# Side-chain replacements in an antibody Fv against a CRS1/YhbY domain

Target, a CRS1/YhbY superfamily domain from Verrucomicrobiota: MNLLSSKEKAELRGAAQRLKPAIHIGKNGLGEPVVLEIRKAFERDELIKIDFKAERPEIESMSLEIERKTQSQCVGGVGKKRSFHRKMPEPLAEG

Starting Fv: VH: QITLKESGPTLVKPTQTLTLTCTVSGFTHPSFKDHWIRQPPGKALEWLGVIWVLGTATYNAAFMSRLTITKDNSKNQVVLTMNNMDPVDTATYYCARLVSISIDDDYWGQGTLVTVSS VL: DIQMTQSPSSLSASVGDRVTITCKASQDIGNYLAWYQQKPGKAPKLLIYDASKRYTGVPDRFSGSGYGTDFTFTISSLQPEDIATYFCQQDDALPLTFGQGTKLEIK

Modelled complex:
Amino acid sequence: MNLLSSKEKAELRGAAQRLKPAIHIGKNGLGEPVVLEIRKAFERDELIKIDFKAERPEIESMSLEIERKTQSQCVGGVGKKRSFHRKMPEPLAEG
Amino acid sequence: QITLKESGPTLVKPTQTLTLTCTVSGFTHPSFKDHWIRQPPGKALEWLGVIWVLGTATYNAAFMSRLTITKDNSKNQVVLTMNNMDPVDTATYYCARLVSISIDDDYWGQGTLVTVSS
Amino acid sequence: DIQMTQSPSSLSASVGDRVTITCKASQDIGNYLAWYQQKPGKAPKLLIYDASKRYTGVPDRFSGSGYGTDFTFTISSLQPEDIATYFCQQDDALPLTFGQGTKLEIK
């Protein structure tokens, strides 16, 4: 997974302004069903927004876990929302 | 008020390359993902591909050998290039921003009919 | 690819009638299904997304239901301006795929 540059993250944050949260993480936090839901969302889209019912230290901790478990990168957010990017798979060369 | 508008030639000869441009206006931040979709006369819509925010594309496998989608964020344009056109490629071509799990907006261009004939 | 099979292919009904169109997906797509209206010479207009949610500005007479593989679109009381072709579209996986359409005519 290639790390996003600051310029790329800024472009993705701009695009994320138009998004509504695809996933809402409640007080039960980040469990396996939520991780699977995030993975399913990335099958359809490169950029998703997640809304957290948590305080900032917990949001930061969950964001790192989301990145690791879904192979995505957090690009930022406002308030209790964070957006995550995962590059869609490129077609493999037939060979 | 967001608009998408397709522009390009309306008549193409077989074997020629089609280039269509989608111009996006009315956004404060115009860079986003956009789809190309076509509709042969009297037939179902066919999805051609999508260009992602950072400029990579995903294509329908049926067209990927001759299809290229690119974007120029400085001009708010998305460009479709399709090589080796055939009369069966005659269709109305649309660019669109589609509703999804994360997106409540659905915007289509007016479409442009491209006729491929000798 | 997920095949979307729509029925009927054409339908004739009277003003005020209840109209029902069905769409079947070749695999489970959850609720990731949209319904579009298309009039001749015009781009499609979104009516229903996520199987059952009306898009902004869409009249209450239009509704959708279903989950998994079987979906239904309903016009509760047909109006003259509803003459159009109607398509379903799945949004569960790429490539996006569309039903072949139902041409709706007024008797």
């Amino acid at each position: 997974m290639n790390l996003l540059s600051s310029k790329e993250k800024a472009e993705l944050r701009g695009a994320a302004q138009r998004l509504k949260p695809a996933i809402h993480i409640g007080k039960n936090g980040l469990g396996e069903p939520v991780v699977l839901e995030i993975r399913k969302a990335f099958e359809r889209d490169e950029l998703i927004k997640i809304d957290f019912k948590a305080e900032r230290p917990e949001i930061e901790s969950m964001s790192l876990e989301i990145e690791r478990k879904t192979q995505s990168q957090c690009v930022g957010g406002v308030g209790k929302k964070r957006s995550f990017h995962r590059k869609m798979p490129e077609p493999l060369a037939e060979g | 008020q967001i608009t998408l508008k397709e522009s390009g030639p309306t008549l193409v000869k077989p074997t020629q390359t089609l280039t269509l441009t989608c111009t996006v206006s009315g956004f404060t931040h115009p860079s986003f993902k956009d789809h190309w979709i076509r509709q042969p006369p009297g037939k179902a819509l066919e999805w051609l591909g999508v260009i992602w925010v950072l400029g990579t594309a995903t294509y329908n496998a049926a067209f990927m050998s001759r299809l290229t989608i690119t974007k120029d964020n400085s001009k708010n344009q998305v460009v479709l290039t399709m090589n080796n056109m055939d009369p069966v490629d005659t269709a109305t071509y649309y660019c669109a921003r589609l509703v999804s799990i994360s997106i409540d907006d659905d915007y289509w261009g007016q479409g442009t009919l491209v006729t491929v004939s000798s | 690819d997920i095949q979307m099979t729509q029925s009927p292919s054409s339908l004739s009904a009277s003003v005020g009638d209840r109209v029902t169109i069905t769409c079947k997906a070749s695999q489970d797509i959850g609720n990731y299904l949209a319904w579009y209206q298309q009039k001749p010479g015009k781009a499609p207009k979104l009516l229903i997304y996520d199987a059952s949610k009306r898009y902004t500005g869409v009249p209450d007479r239009f509704s959708g239901s279903g989950y998994g593989t079987d979906f239904t679109f309903t016009i509760s009381s047909l109006q003259p301006e509803d003459i159009a072709t109607y398509f379903c579209q799945q949004d569960d996986a790429l490539p996006l795929t569309f039903g072949q359409g139902t041409k709706l005519e007024i008797k």

Residues are numbered sequentially along each chain. All structures and binding effects came from structure prediction, so they are plausible estimates rather than measurements.

The site included a target helix bearing Glu8, Glu11, Leu12 and Ala15, the following loop from Leu19 to Ala22, and a charged patch of Lys40, Arg44, Asp45 and Glu46. Heavy-chain loops CDR-H1 and CDR-H2 lay along the helix, CDR-H3 followed the loop, and both chains met the charged patch.

## Heavy-chain V53H + light-chain Y32Q + D92E

V53H + Y32Q + D92E ranked lower than the starting design, which remained the current lead. Heavy-chain Val53 had rested against target Leu12, Ala15 and Glu46, while light-chain Tyr32 and Asp92 had engaged target Arg44 and Lys40, respectively. The variant could not be placed reliably, leaving the cause unresolved.

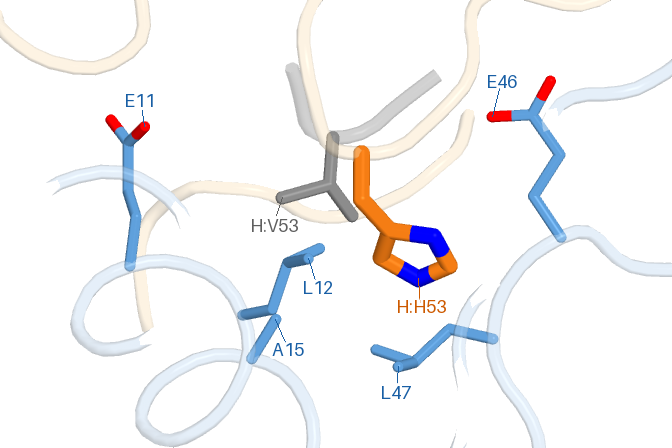
Heavy-chain V53H is shown near target Leu12, Ala15 and Glu46, with the old side chain gray, the new one orange and target residues blue. Here and below, any dashes link polar atoms that lie close in one sampled model; the text follows the consensus of the predictions, so the two can differ.

## Heavy-chain F32Y + Y107T

Predicted affinity was about the same with F32Y + Y107T. Heavy-chain Phe32 had packed against target Ala15 and Leu19; tyrosine kept the latter contact and hydrogen-bonded to target Asp45. Hydrogen bonds to target Glu11 disappeared, perhaps offsetting that gain. Heavy-chain position 107 made no lasting contact in either form.

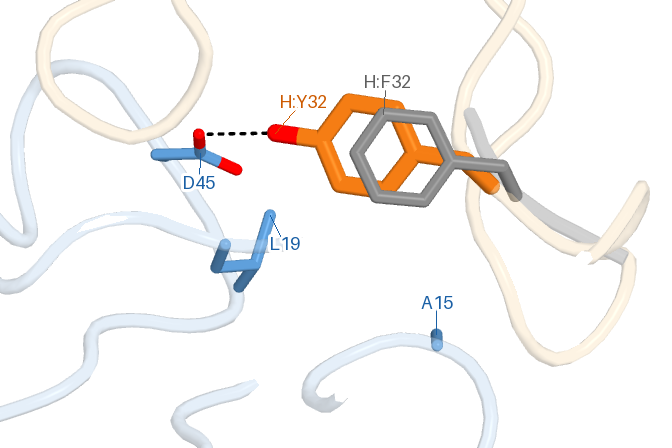
Heavy-chain F32Y is shown with target Ala15, Leu19 and Asp45.

## Heavy-chain L54F + S100Y + D104Q

L54F + S100Y + D104Q scored far below the current lead. In the heavy chain, Leu54 had lain against the target helix, Ser100 had hydrogen-bonded to target Asp45, and Asp104 had formed a salt bridge with target Lys20. Added bulk or lost charge may have mattered, but no dependable pose emerged to distinguish them.

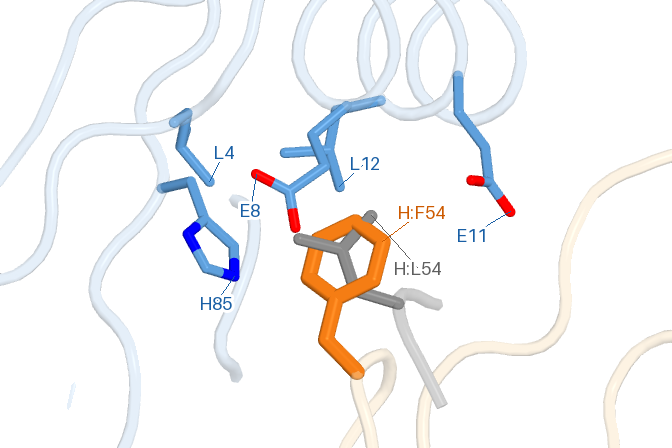
Heavy-chain L54F appears beside target Glu8, Glu11 and Leu12.

## Heavy-chain V53I + L54F + D104M

V53I + L54F + D104M left the ranking essentially unchanged. Heavy-chain Ile53 kept valine's backbone hydrogen bond to target Glu46 and touched target Leu47 instead of Ala15. Heavy-chain Phe54 exchanged target Glu11 for His85, while heavy-chain Met104 lay against target Lys20 without a salt bridge. That charge pair thus seemed dispensable here, although new hydrogen bonds to target Arg44 and Asp45 may have compensated.

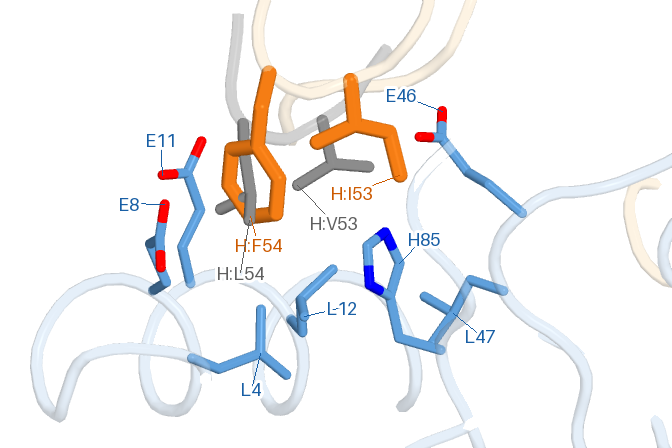
Heavy-chain V53I + L54F is drawn with target Leu12, Glu46, Leu47 and His85.

## Heavy-chain W52F + light-chain Y49I

W52F + Y49I scored about level with the current lead. Like heavy-chain Trp52, phenylalanine covered target Asp45, Glu46 and Met88, suggesting that a smaller aromatic ring sufficed. Neither residue at light-chain position 49 touched the target consistently.

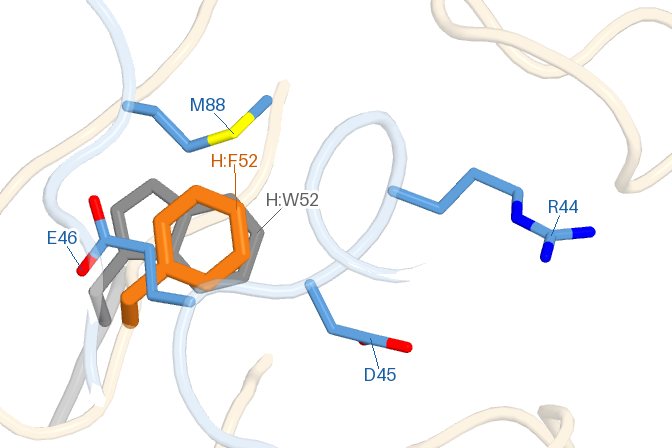
Heavy-chain W52F is shown against target Asp45, Glu46 and Met88.

## Heavy-chain L54N

Predicted binding was far weaker with L54N alone. Leucine had packed against target Glu8, Glu11 and Leu12, and the variant had no trustworthy pose. Asparagine is similar in size but polar, so the position probably needed a hydrophobic side chain. Even glutamates offer such a side chain some packing surface, through their methylene groups.

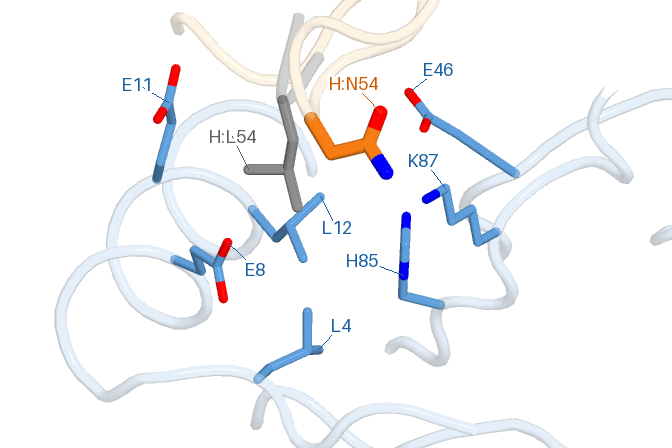
Heavy-chain L54N is overlaid on the earlier design's pose near target Glu8, Glu11 and Leu12.

## Heavy-chain F27P + S102Y

F27P + S102Y was computed to be roughly neutral. Proline gave up the contact of heavy-chain Phe27 with target Arg18. Heavy-chain Tyr102 packed against target Ala22, Asp45 and Ile48 instead of Leu19, and kept serine's backbone-to-backbone hydrogen bond with target Lys20. Gains and losses may have balanced.

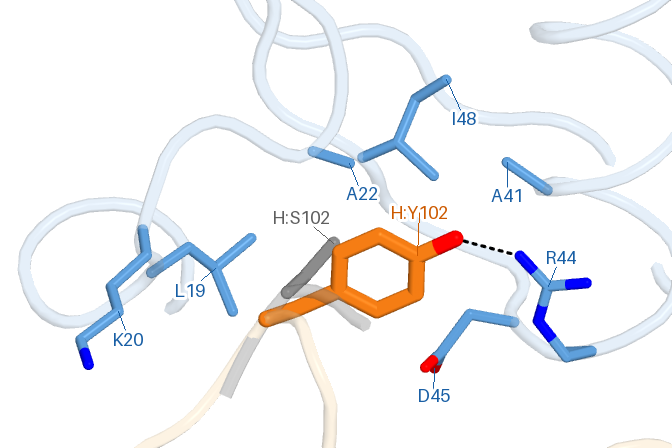
Heavy-chain S102Y appears among target Lys20, Ala22, Asp45 and Ile48.

## Heavy-chain W52Y + light-chain Y49W

With W52Y + Y49W, predicted affinity hardly moved. Heavy-chain Tyr52 retained target Glu46 and Met88 but not Asp45, and light-chain Trp49 only grazed target Lys20. Another aromatic ring thus appeared able to stand in for heavy-chain Trp52.

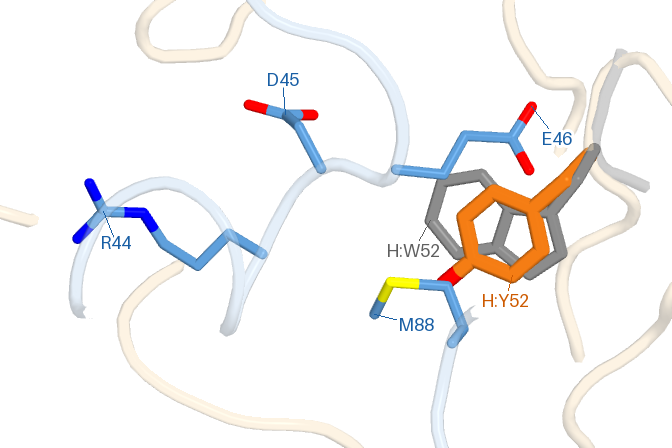
Heavy-chain W52Y is drawn beside target Asp45, Glu46 and Met88.

## Heavy-chain F32P

F32P ranked higher and became the current lead. Proline kept phenylalanine's contact with target Leu19 but lost Ala15. Elsewhere, heavy-chain His29 and Thr56 gained hydrogen bonds to target Gln17 and Glu46, respectively, while heavy-chain Ser31 and Ser100 lost theirs. These exchanges did not clearly explain the gain; proline's restricted backbone may have favored a suitable CDR-H1 shape.

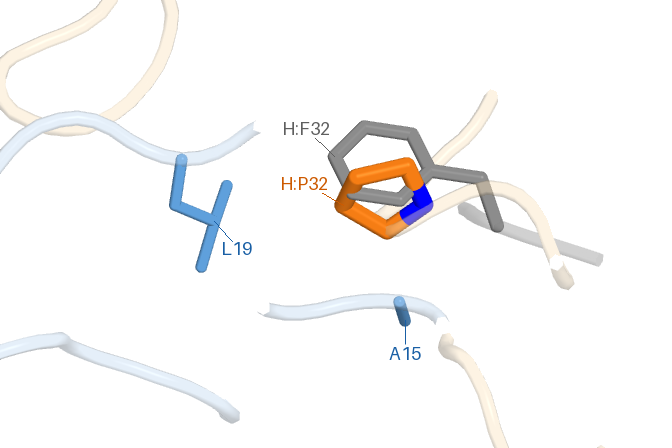
Heavy-chain F32P is shown with target Ala15 and Leu19.

## Heavy-chain L54F + light-chain D91N

L54F + D91N was computed to be strongly unfavorable. Heavy-chain Phe54 kept leucine's contacts with target Glu8 and Leu12 and added Glu11, while light-chain residue 91 still only brushed target Arg44. However, heavy-chain Val53 lost target Ala15, and heavy-chain Thr56 lost its hydrogen bond. The ring may have displaced CDR-H2 in this setting, but it had been tolerated alongside V53I + D104M, and the light-chain replacement could not be excluded as the cause.

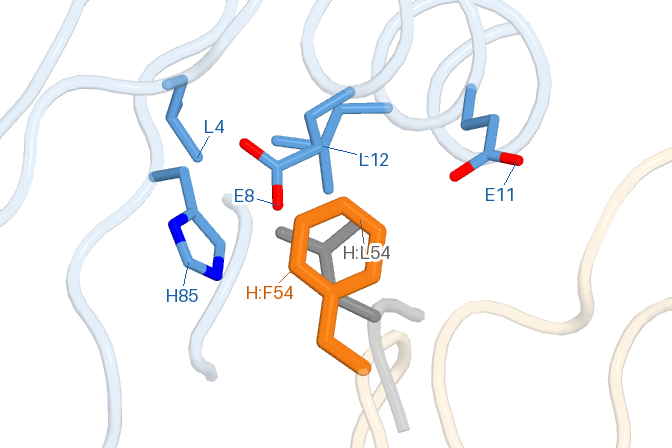
Heavy-chain L54F appears near target Glu8, Glu11, Leu12 and His85.

## Heavy-chain V53I + L54D + light-chain L94S

V53I + L54D + L94S ranked far lower than the current lead, and no reliable complex was obtained. Heavy-chain Val53 and Leu54 had both covered target Leu12, whereas light-chain Leu94 had scarcely reached target Met88. Placing aspartate near target Glu8 and Glu11 plausibly added repulsion to lost hydrophobic packing, though its effect was not isolated.

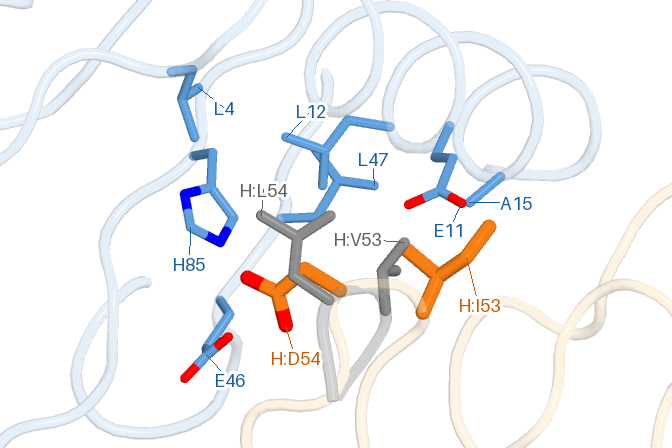
Heavy-chain V53I + L54D is overlaid on the earlier design's pose beside target Glu11, Leu12 and Ala15.

## Heavy-chain I101T + S102Q + light-chain D92Y

Predicted binding was stronger with I101T + S102Q + D92Y, and all three were carried forward. Heavy-chain Gln102 kept the backbone bond to target Lys20, packed against target Leu19, Lys20, Ala22 and Ile48, and hydrogen-bonded to the backbone of target Leu47 and Lys49. Glutamine's amide can both donate and accept hydrogen bonds, which suits an exposed strand edge beyond serine's reach.

Heavy-chain Thr101 preserved the contact with target Ala22, while light-chain Tyr92 forfeited salt bridges to target Lys40 and Arg44. The contacts pointed toward glutamine, but this variant did not separate the replacements.

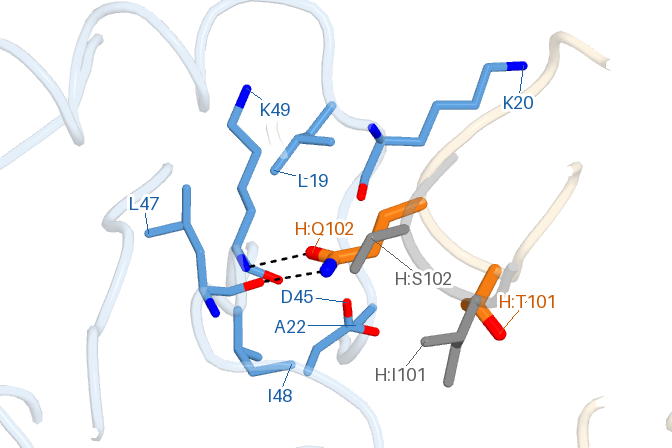
Heavy-chain I101T + S102Q is shown with target Lys20, Ala22, Leu47, Ile48 and Lys49.

## Heavy-chain T56E + light-chain D91G

T56E + D91G ranked alongside the current lead and was not kept. Heavy-chain Glu56 traded threonine's hydrogen bond to target Glu46 for a salt bridge with target Lys87, but also approached target Glu90, so repulsion may have cancelled the attraction. Light-chain position 91 remained peripheral.

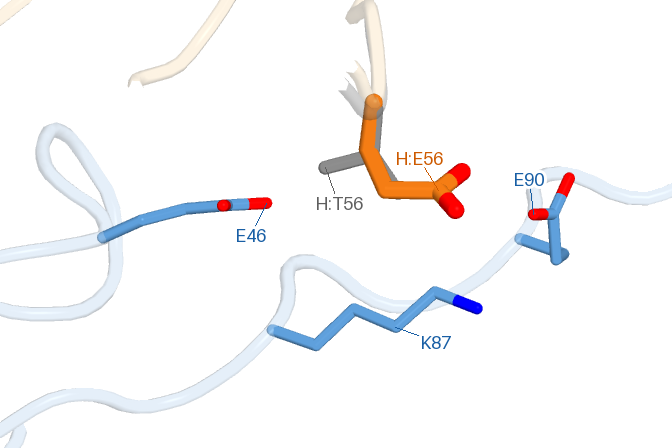
Heavy-chain T56E is drawn with target Glu46, Lys87 and Glu90.

## Heavy-chain Q102Y

Q102Y lowered predicted affinity. Tyrosine kept the backbone bond to target Lys20 and hydrogen-bonded to target Arg44, but lost glutamine's bonds to the target strand and its packing against target Leu19 and Ile48. This single replacement suggested that glutamine's particular fit mattered more than bulk.

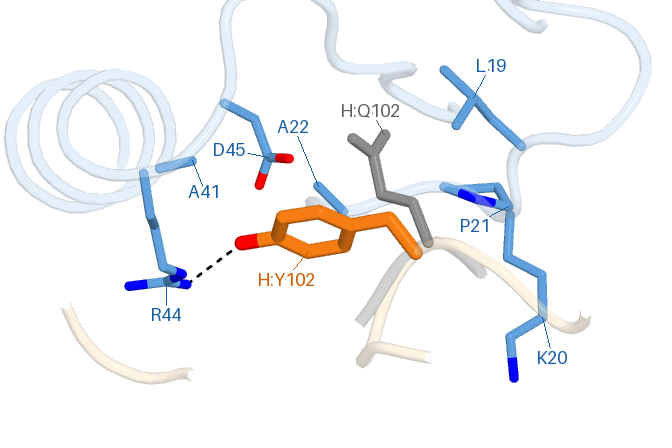
Heavy-chain Q102Y appears among target Leu19, Lys20, Ala22, Arg44 and Asp45.

## Light-chain D91Y + Y92D

D91Y + Y92D scored above the current lead and succeeded it. Where tyrosine had only skimmed target Arg44, the restored light-chain Asp92 formed salt bridges with target Lys40 and Arg44, plus a backbone hydrogen bond to the latter. Heavy-chain Thr101 and light-chain Leu94 also settled against that arginine as light-chain Tyr32 withdrew. Light-chain position 91 still made little contact. An acid therefore seemed better placed at 92 than at 91, although the two replacements were not tested apart.

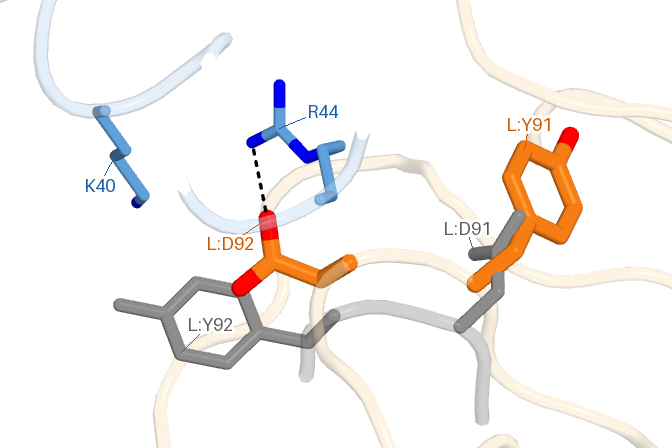
Light-chain D91Y + Y92D is shown with target Lys40 and Arg44.

## Heavy-chain W52Q

W52Q was computed to be unfavorable. Glutamine still touched target Asp45 and Glu46 but lost Met88, which tryptophan, phenylalanine and tyrosine had all reached. Aromatic rings pack well against methionine, and that pairing was probably what the amide lacked.

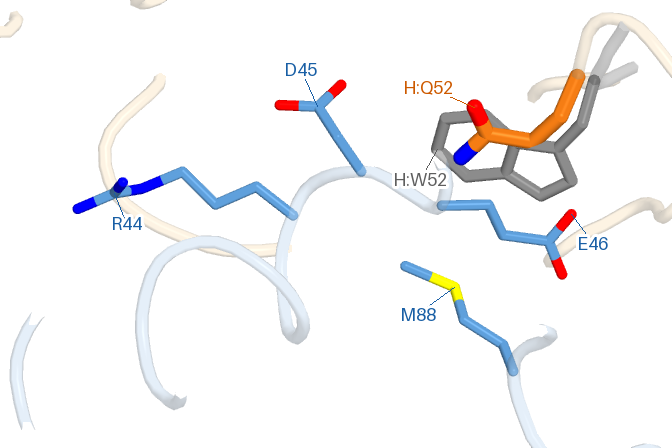
Heavy-chain W52Q is drawn near target Asp45, Glu46 and Met88.

## Heavy-chain H29L + T101P + light-chain Y32K

Predicted binding was much the same with H29L + T101P + Y32K, so the current lead stood. Heavy-chain Leu29 kept histidine's contact with target Arg18 and added Gln17. Heavy-chain Pro101 largely lost threonine's packing against target Arg44, while light-chain Lys32 touched that arginine at the price of neighboring positive charges. These effects may have offset one another.

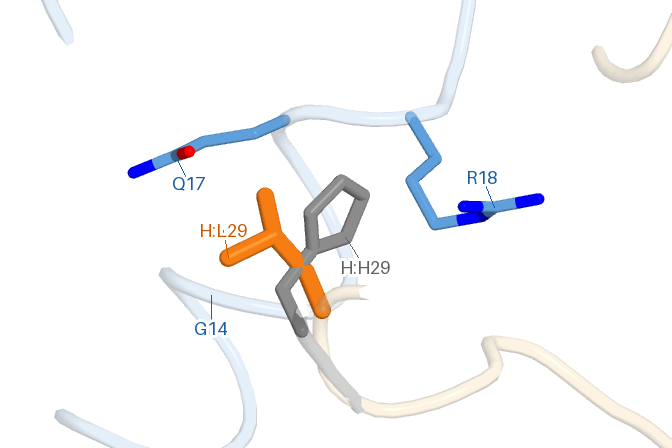
Heavy-chain H29L appears beside target Gly14, Gln17 and Arg18.

## Heavy-chain D104K + light-chain Y32H + Y91F

D104K + Y32H + Y91F made no clear difference to the ranking and was not adopted. Heavy-chain Lys104 still packed against target Lys20 despite losing aspartate's salt bridge, again suggesting that the charge pair contributed little. Both light-chain positions stayed at the fringe of target Arg44.

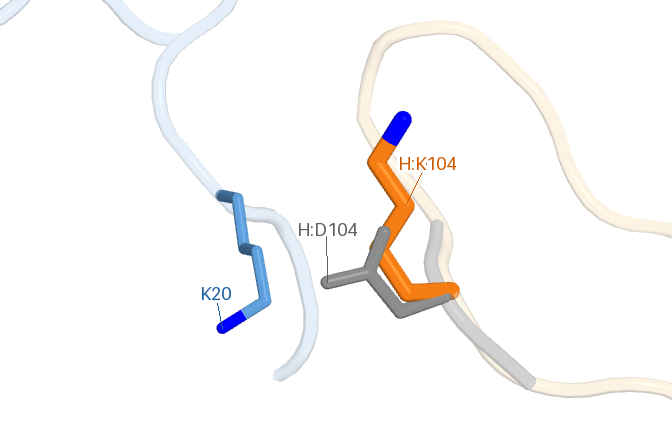
Heavy-chain D104K is shown with target Lys20.

## The final design and the target's preferences

The best design carried heavy-chain F32P + I101T + S102Q and light-chain D91Y. It ranked far higher than the starting Fv, and its interface was predicted with confidence.

Final Fv: VH: QITLKESGPTLVKPTQTLTLTCTVSGFTHPSPKDHWIRQPPGKALEWLGVIWVLGTATYNAAFMSRLTITKDNSKNQVVLTMNNMDPVDTATYYCARLVSTQIDDDYWGQGTLVTVSS VL: DIQMTQSPSSLSASVGDRVTITCKASQDIGNYLAWYQQKPGKAPKLLIYDASKRYTGVPDRFSGSGYGTDFTFTISSLQPEDIATYFCQQYDALPLTFGQGTKLEIK

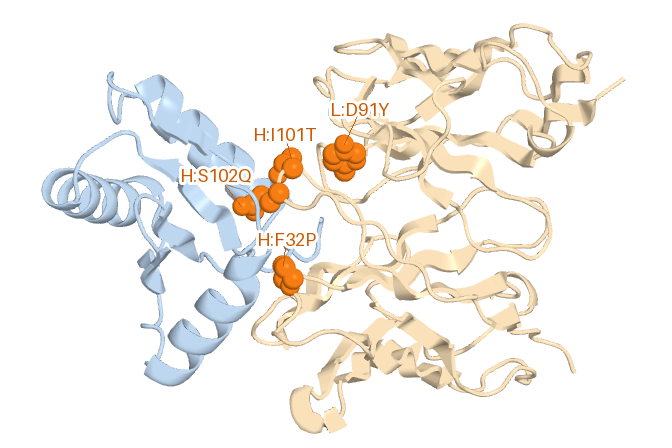
The final complex is shown with the target pale blue, the binder pale orange and side chains that differ from the start as orange spheres.

Along the target helix, the predictions favored aliphatic side chains at heavy-chain positions 53 and 54, with proline at heavy-chain 32 beside target Leu19. They also favored an aromatic ring at heavy-chain 52 against target Met88, and glutamine at heavy-chain 102 to reach the backbone of target Leu47 and Lys49. Aspartate at light-chain 92 appeared to suit target Lys40 and Arg44, though that evidence came from combined replacements. Heavy-chain Lys33 paired with target Asp45 but was never varied, while the charge at heavy-chain 104 seemed to matter little.

The clearest thing to avoid was a polar side chain at heavy-chain 54, where phenylalanine was also risky. The predictions likewise disfavored giving up the ring at heavy-chain 52 or exchanging heavy-chain Gln102 for tyrosine.